Client: The target is an F5/8 type C domain-containing protein from Actinomycetes.

Target sequence: MRAALWNYVNTPYLFTWDGFQVAEIEPWQEEGETWRRLRVQFPDYVDTHSRVQTFYFGAEDVLLRRQDYDVDIRGGVPRAHYTMDHVSVDGFSFPTRRRVVARNPDDTTEAEPVFVSLDVTSISLS

Starting binder: SPRDRSLPELVEREARRMAEAPGRRLTIDLRIFLGDSSWEYVLRAEPEFQPGGPDLRLYPFARR

Predicted starting complex, target first:
């Protein structure tokens, strides 16, 4: 739980840290939008779900829409982690709703079951 | 325009903008529901955006 939450709240800021390998890959179409994607290889010193993960950003607003990973500690189960309902705090945008669902081999996703629901009830920057 | 720039560059710019606001503390109160569980978790996350140290304080203060 702690490592997963650490990853979520520090994304995408941590991608500029030493040892991250970041590359843009083919865009993805979902919900009538084009989402641009980053393939990210995490360095070994960062505890995370899997070494390679894919991050999806809105083409116009560059807000995180979706994050794909395999949960290595569960035998590599493929997940899609959706981020929604962004708010602005002191000029920075943060998602306030997250949902984790199963991911298929073609990167389509299942609406149910929802394995994790995360809702932000308050957020402040001081 | 965001379309005229590489995505890694856009992400790096945002990360630098956050890092240039030193001394800021992000406090997030959140609820986590685990899908096949009847339990609901209420947590507080206080990430510390500091160079060289990926630290996060979590304070579980409510349960079901």
């Amino acid at each position: 739980m702690r490592a997963a939450l650490w990853n979520y709240v520090n994304t995408p800021y941590l991608f500029t840290w030493d040892g991250f390998q970041v590359a843009e890959i083919e865009p993805w179409q979902e919900e009538g939008e084009t989402w641009r994607r980053l393939r990210v290889q995490f360095p070994d010193y960062v505890d995370t779900h899997s070494r390679v993960q894919t991050f999806y950003f809105g083409a116009e607003d560059v807000l995180l829409r979706r994050q794909d990973y395999d949960v290595d500690i569960r035998g590599g189960v493929p997940r899609a982690h959706y981020t929604m309902d962004h708010v602005s705090v002191d000029g920075f945008s943060f998602p306030t709703r997250r949902r984790v669902v199963a991911r298929n081999p073609d990167d389509t996703t299942e609406a149910e079951p929802v394995f994790v629901s995360l809702d932000v009830t308050s957020i402040s920057l001081s | 325009s965001p379309r005229d720039r590489s995505l890694p560059e856009l992400v790096e710019r945002e990360a630098r903008r956050m890092a240039e606001a030193p001394g800021r503390r992000l406090t997030i109160d959140l609820r986590i529901f685990l899908g096949d569980s009847s339990w609901e978790y209420v947590l507080r996350a206080e990430p510390e955006f500091q160079p060289g140290g990926p630290d996060l304080r979590l304070y579980p203060f409510a349960r079901r």

Consultant: All structures and binding effects here are computed predictions that only experiments could confirm.

Client: What does p.Ile32Val do in the binder's first strand?

Consultant: It is predicted to be tolerated, and the starting design remains the running best. Isoleucine touches target Met1, Leu5 and Leu118. The shorter valine loses only Leu5, a contact that seems dispensable here.

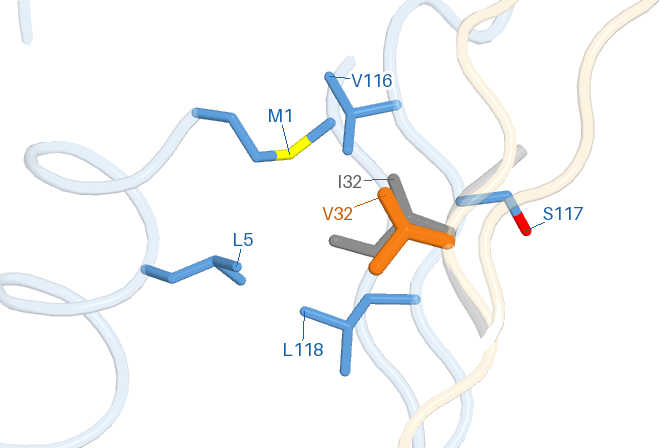
The p.Ile32Val site, with the old side chain in gray, the new in orange and target residues, including Met1, Leu5 and Leu118, in blue. The close-ups each come from a single predicted structure, whose polar contacts are dashed; a bond that most other predictions lack is treated as absent in the text.

Client: And p.Pro2Ala, in the opening loop?

Consultant: The predicted effect is neutral, so proline stays. It rests against target Val62 and hydrogen-bonds through its backbone to target Arg36. Alanine only grazes them, at little apparent cost.

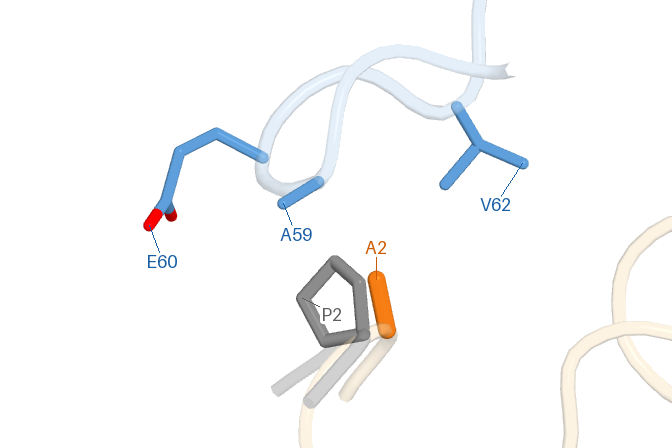
The p.Pro2Ala site beside target Ala59, Glu60 and Val62.

Client: How does p.Leu10His fare in the helix?

Consultant: It underperforms in silico and is dropped. Both side chains meet target Val62, but the backbone hydrogen bonds from binder Pro2, Arg5 and Leu7 to target Arg36 and Glu24 disappear. The more polar ring may unsettle this end of the binder.

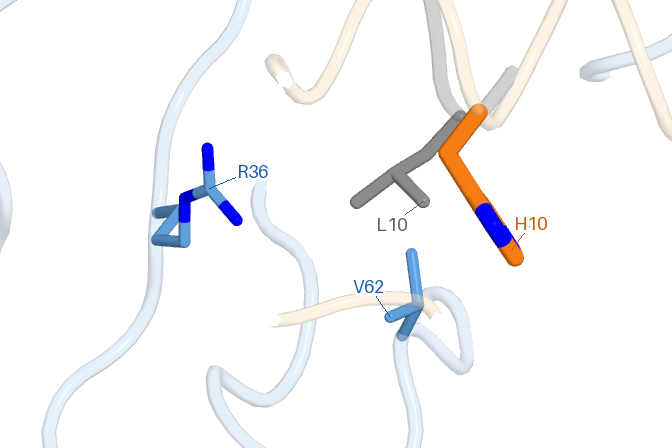
The p.Leu10His site with target Arg36 and Val62.

Client: What about p.Asp29Tyr, in the first strand?

Consultant: It is computed to be favorable and becomes the running best. Backbone pairing with target Thr121 and Ser122 persists, while aspartate's side-chain hydrogen bond to Ser122 goes. Among shifts elsewhere, binder Leu30 gains target Val120 and binder Asp55 loses its salt bridge to target Arg2. These mixed changes do not clearly explain the gain.

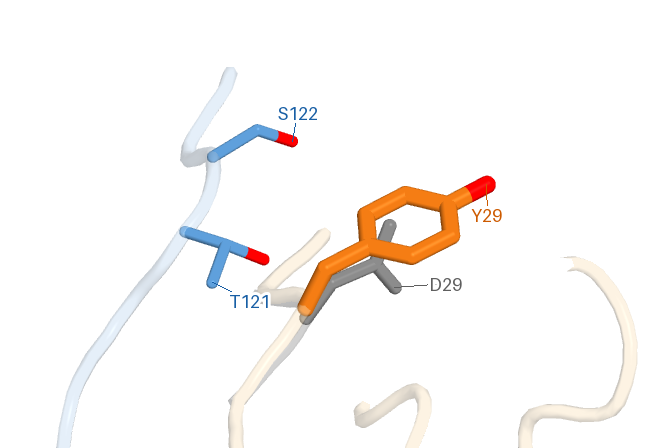
The p.Asp29Tyr site alongside target Thr121 and Ser122.

Client: With Tyr29 in place, what comes of p.Glu14Tyr in the helix?

Consultant: The predicted effect is negative, so glutamate stays. Glutamate touches target Tyr13; tyrosine adds target Pro12, Phe92 and a hydrogen bond to the Ser93 backbone. Binder Ala15 loses target Thr16, however, so accommodating the ring may shift the helix.

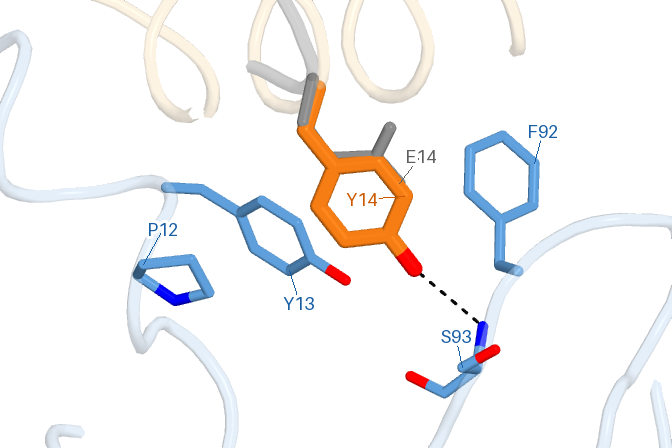
The p.Glu14Tyr site among target Pro12, Tyr13, Phe92 and Ser93.

Client: And p.Ile28Thr, in the first strand?

Consultant: It is predicted to be severely damaging and is discarded. Isoleucine nestles against target Val120 and Ile123, whereas the threonine variant has no reliably modelled binding position. Threonine is similarly branched but smaller and polar, probably a poor match for this hydrophobic patch.

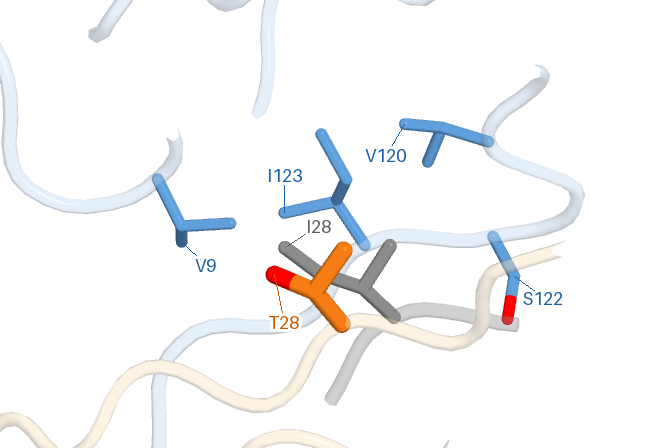
The p.Ile28Thr site with target Val9, Val120 and Ile123.

Client: What happens with p.Leu56Ala, in the third strand?

Consultant: The variant is predicted to bind more weakly, so leucine remains. Leucine lies against target Trp6, while alanine makes no lasting contact. Its methyl group is presumably too short to cover that aromatic surface.

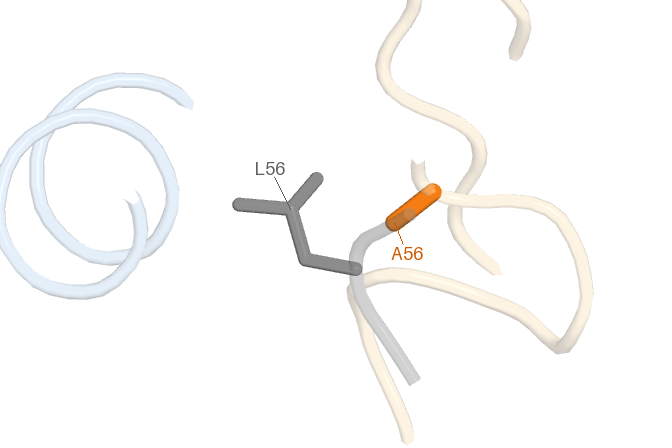
The p.Leu56Ala site, with the old binder overlaid on the new pose.

Client: How about p.Met18Glu, in the helix?

Consultant: It is computed to be strongly unfavorable and is rejected. Methionine contacts target Tyr13 and Phe92; with glutamate, the binder cannot be placed with confidence. Burying a negative charge among those rings is likely costly.

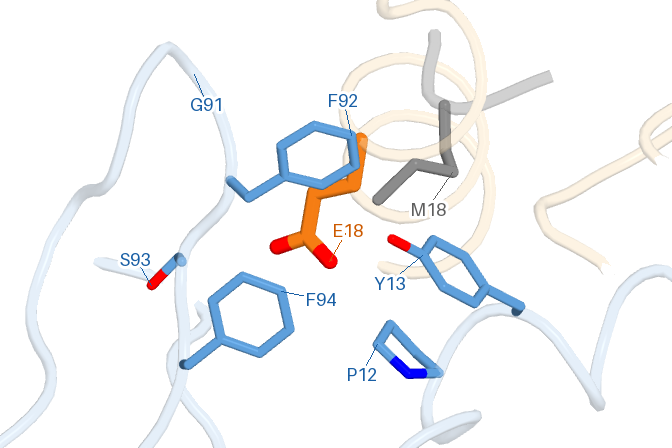
The p.Met18Glu site near target Tyr13, Phe92 and Phe94.

Client: What does the loop substitution p.Gly52Arg do?

Consultant: It performs about equally in silico, leaving the running best unchanged. Glycine only brushes target Trp17 and Tyr45. Arginine settles against Trp17, and binder Pro60 meets target Arg2, without evident benefit.

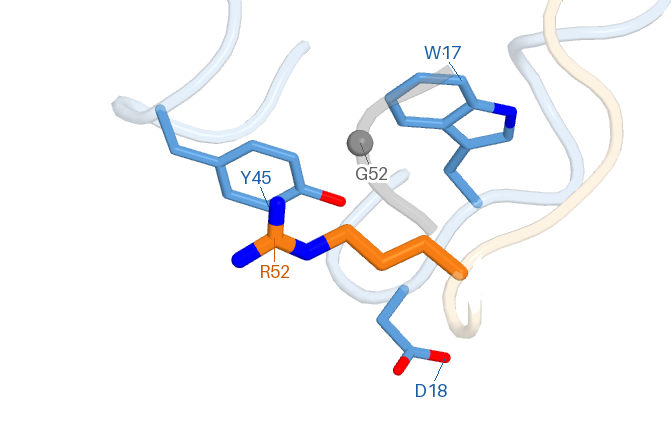
The p.Gly52Arg site with target Trp17, Asp18 and Tyr45, the old binder overlaid on the new pose.

Client: And p.Ile28Asn?

Consultant: The predicted effect is strongly negative, and isoleucine stays. Its packing with target Val120 and Ile123 gives way to a complex too uncertain to interpret. Both polar replacements suggest that this site needs hydrophobic bulk.

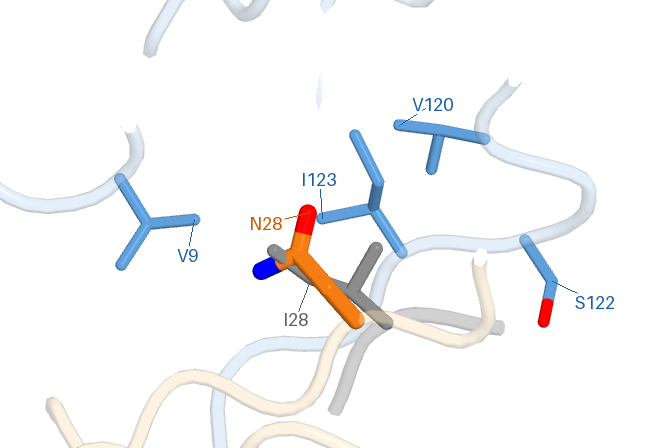
The p.Ile28Asn site with target Val9, Val120 and Ile123.

Client: How does the trial of p.Arg17Leu/p.Arg64His turn out?

Consultant: The pair underperforms in silico, and neither is kept. In the helix, binder Arg17 hydrogen-bonds to the target Gly91 backbone and leans on target Phe92; leucine merely skims Phe92. Terminal position 64 has no stable contact either way. Losing Arg17 is the likelier cause, but this trial cannot separate them.

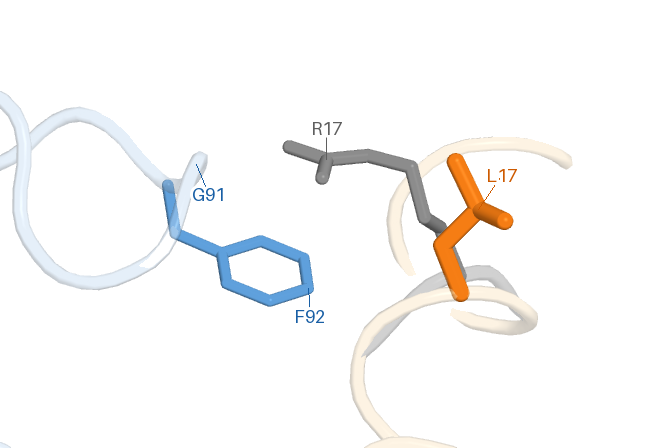
The p.Arg17Leu site beside target Gly91 and Phe92.

Client: What about p.Leu43Gln, in the second strand?

Consultant: It is predicted to be damaging and is set aside. Both residues touch target Leu5, but a polar amide is probably a poorer partner for that hydrocarbon side chain.

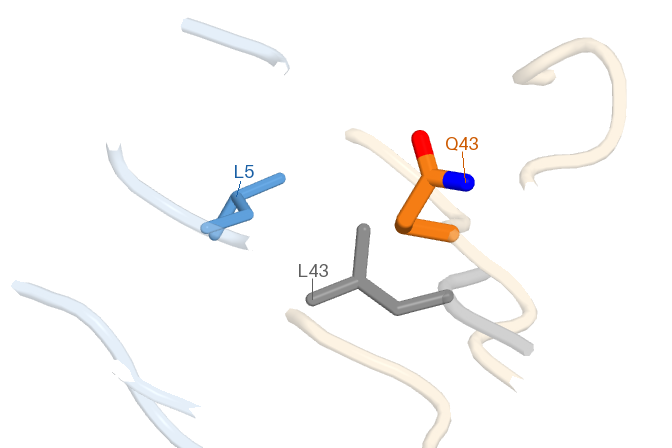
The p.Leu43Gln site with target Leu5, the old binder overlaid on the new pose.

Client: And p.Phe33Tyr, in the first strand?

Consultant: It outperforms the running best in silico and is carried forward. Both residues pair with the backbone of target Ser117 and rest against that residue. The added hydroxyl may suit the polar surroundings, though no new contact accounts for the gain.

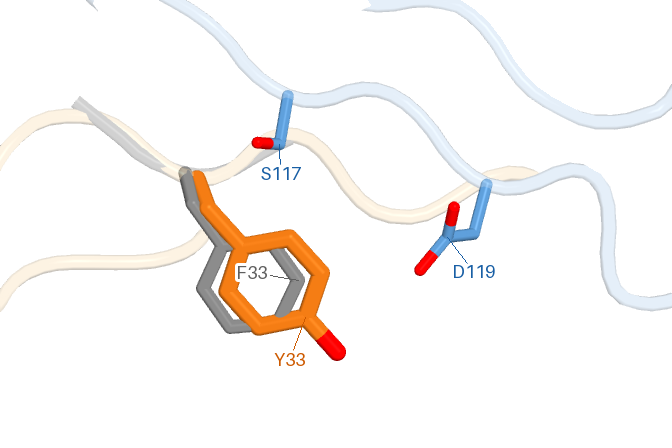
The p.Phe33Tyr site alongside target Ser117 and Asp119.

Client: What follows from p.Gly35Ala, in the loop just beyond?

Consultant: It is computed to be unfavorable, so glycine stays. In the running best, glycine has no persistent contact, whereas alanine touches target Phe115 and pairs with its backbone. Those gains leave the result unexplained; perhaps the loop needs glycine's conformational freedom.

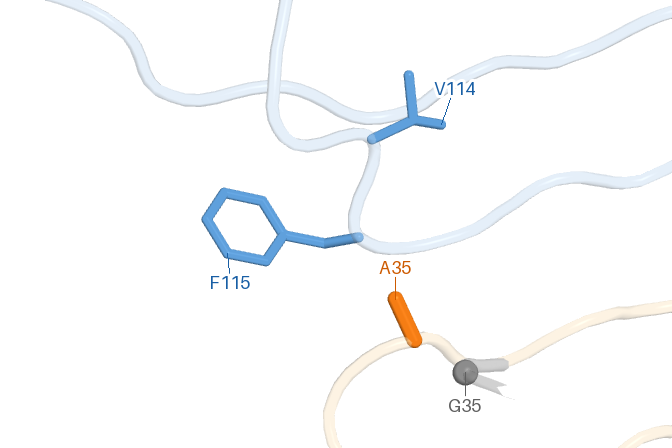
The p.Gly35Ala site near target Val114 and Phe115.

Client: How does p.Ala45Leu/p.Asp55Ser fare, in the second and third strands?

Consultant: This variant is predicted to bind much more tightly and becomes the running best. Leucine engages target Val9, which alanine scarcely reaches, and serine meets target Trp17 where aspartate has no steady partner. Binder Ile28 also gains target Phe94, and binder Leu58 gains target Leu5 and a backbone hydrogen bond to target Arg2, though some contacts elsewhere lapse. The sheet may sit more snugly, but neither substitution can be credited alone.

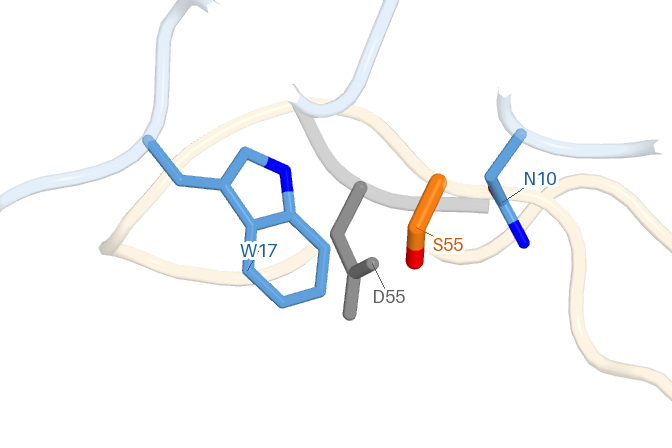
The p.Asp55Ser site with target Asn10 and Trp17.

Client: What does the reversion p.Tyr29Asp do now?

Consultant: It is predicted to be tolerated, with no clear change, so Tyr29 stays. Backbone pairing with target Thr121 and Ser122 holds, and a hydrogen bond to Ser122 replaces the ring's packing. Tyrosine's earlier advantage may depend on the surrounding sequence.

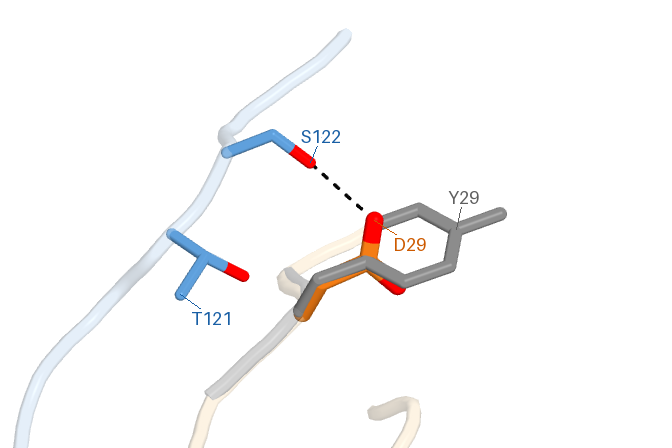
The p.Tyr29Asp site alongside target Thr121 and Ser122.

Client: And next to it, p.Leu30Ala?

Consultant: It underperforms by a wide margin in silico and is dropped. Alanine still touches leucine's partners, target Leu118 and Val120, but probably leaves a cavity. Binder Ile28 and Ile32 also lose target Phe94 and Met1, respectively, consistent with looser packing.

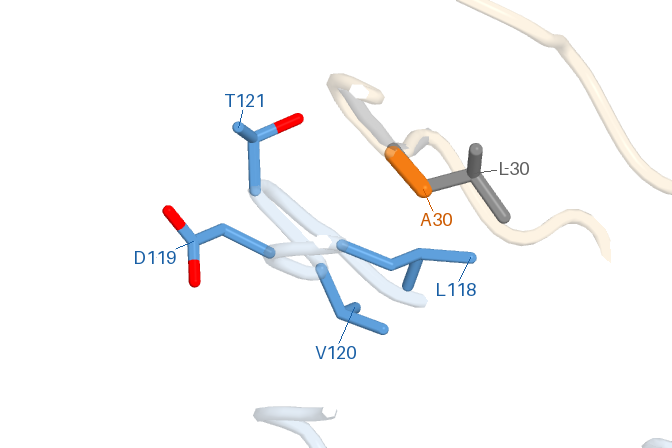
The p.Leu30Ala site facing target Leu118 through Thr121.

Client: What about the loop substitution p.Phe49Ile?

Consultant: The computed effect is neutral, and phenylalanine remains. Neither residue holds a consistent target contact in this background, and a new contact between binder Leu56 and target Tyr13 brings no apparent advantage.

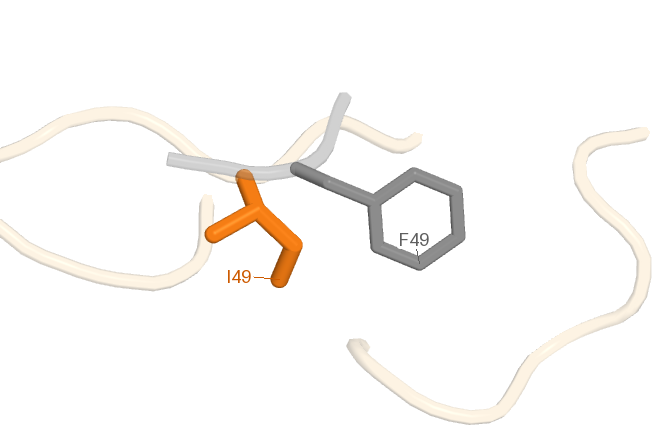
The binder's p.Phe49Ile site in close-up.

Client: How does p.Leu7Phe do, at the start of the helix?

Consultant: It is predicted to be highly damaging and is not adopted. Leucine fits among target Glu24, Arg36, Arg37, Leu38 and Phe57. Phenylalanine trades Arg37 for target Val62 and loses the backbone hydrogen bond to Glu24, while binder Pro2 loses its hold on Arg36 and Val62. The ring seems too bulky for this pocket.

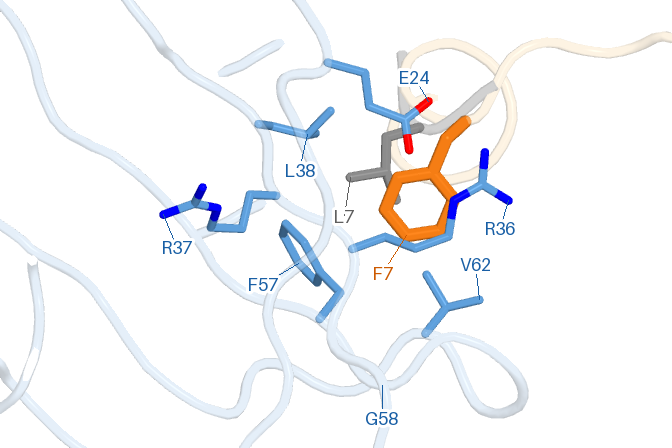
The p.Leu7Phe site among target Glu24, Arg36, Leu38, Phe57 and Val62.

Client: Which design is best overall?

Consultant: The one carrying p.Asp29Tyr/p.Phe33Tyr/p.Ala45Leu/p.Asp55Ser. It far outperforms the starting design in silico, and its interface is confidently predicted.

Its sequence: SPRDRSLPELVEREARRMAEAPGRRLTIYLRIYLGDSSWEYVLRLEPEFQPGGPSLRLYPFARR

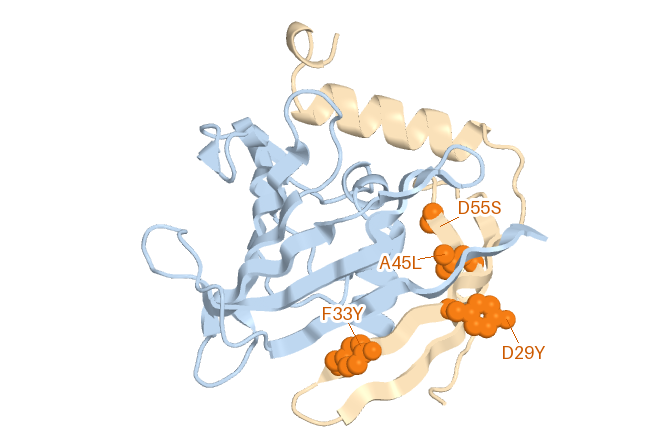
The whole final complex, with the target in pale blue, the binder in pale orange and side chains that differ from the start as orange spheres.

Client: What does this target want from a binder?

Consultant: The predictions favor a binder strand, residues 25 to 33, that pairs its backbone with target Ser117 to Ser126 and supplies substantial hydrophobic side chains: Ile28 against target Val120 and Ile123, and Leu30 against target Leu118 and Val120. Tyrosine is preferred at binder position 33, while 29 accepts tyrosine or aspartate and 32 tolerates valine.

On the binder's helix, they favor leucine at 7 for the pocket around target Leu38, leucine at 10 beside target Val62, and methionine at 18 against target Tyr13 and Phe92. On its other strands, they favor leucines at 43 and 56, plus Leu45 and Ser55 together, facing target Leu5, Val9 and Trp17.

They argue most strongly against polarity at binder position 28, negative charge at 18, a small side chain at 30 and an aromatic ring at 7. They also disfavor tyrosine at 14 and alanine at 35, where extra contacts come with weaker predicted binding.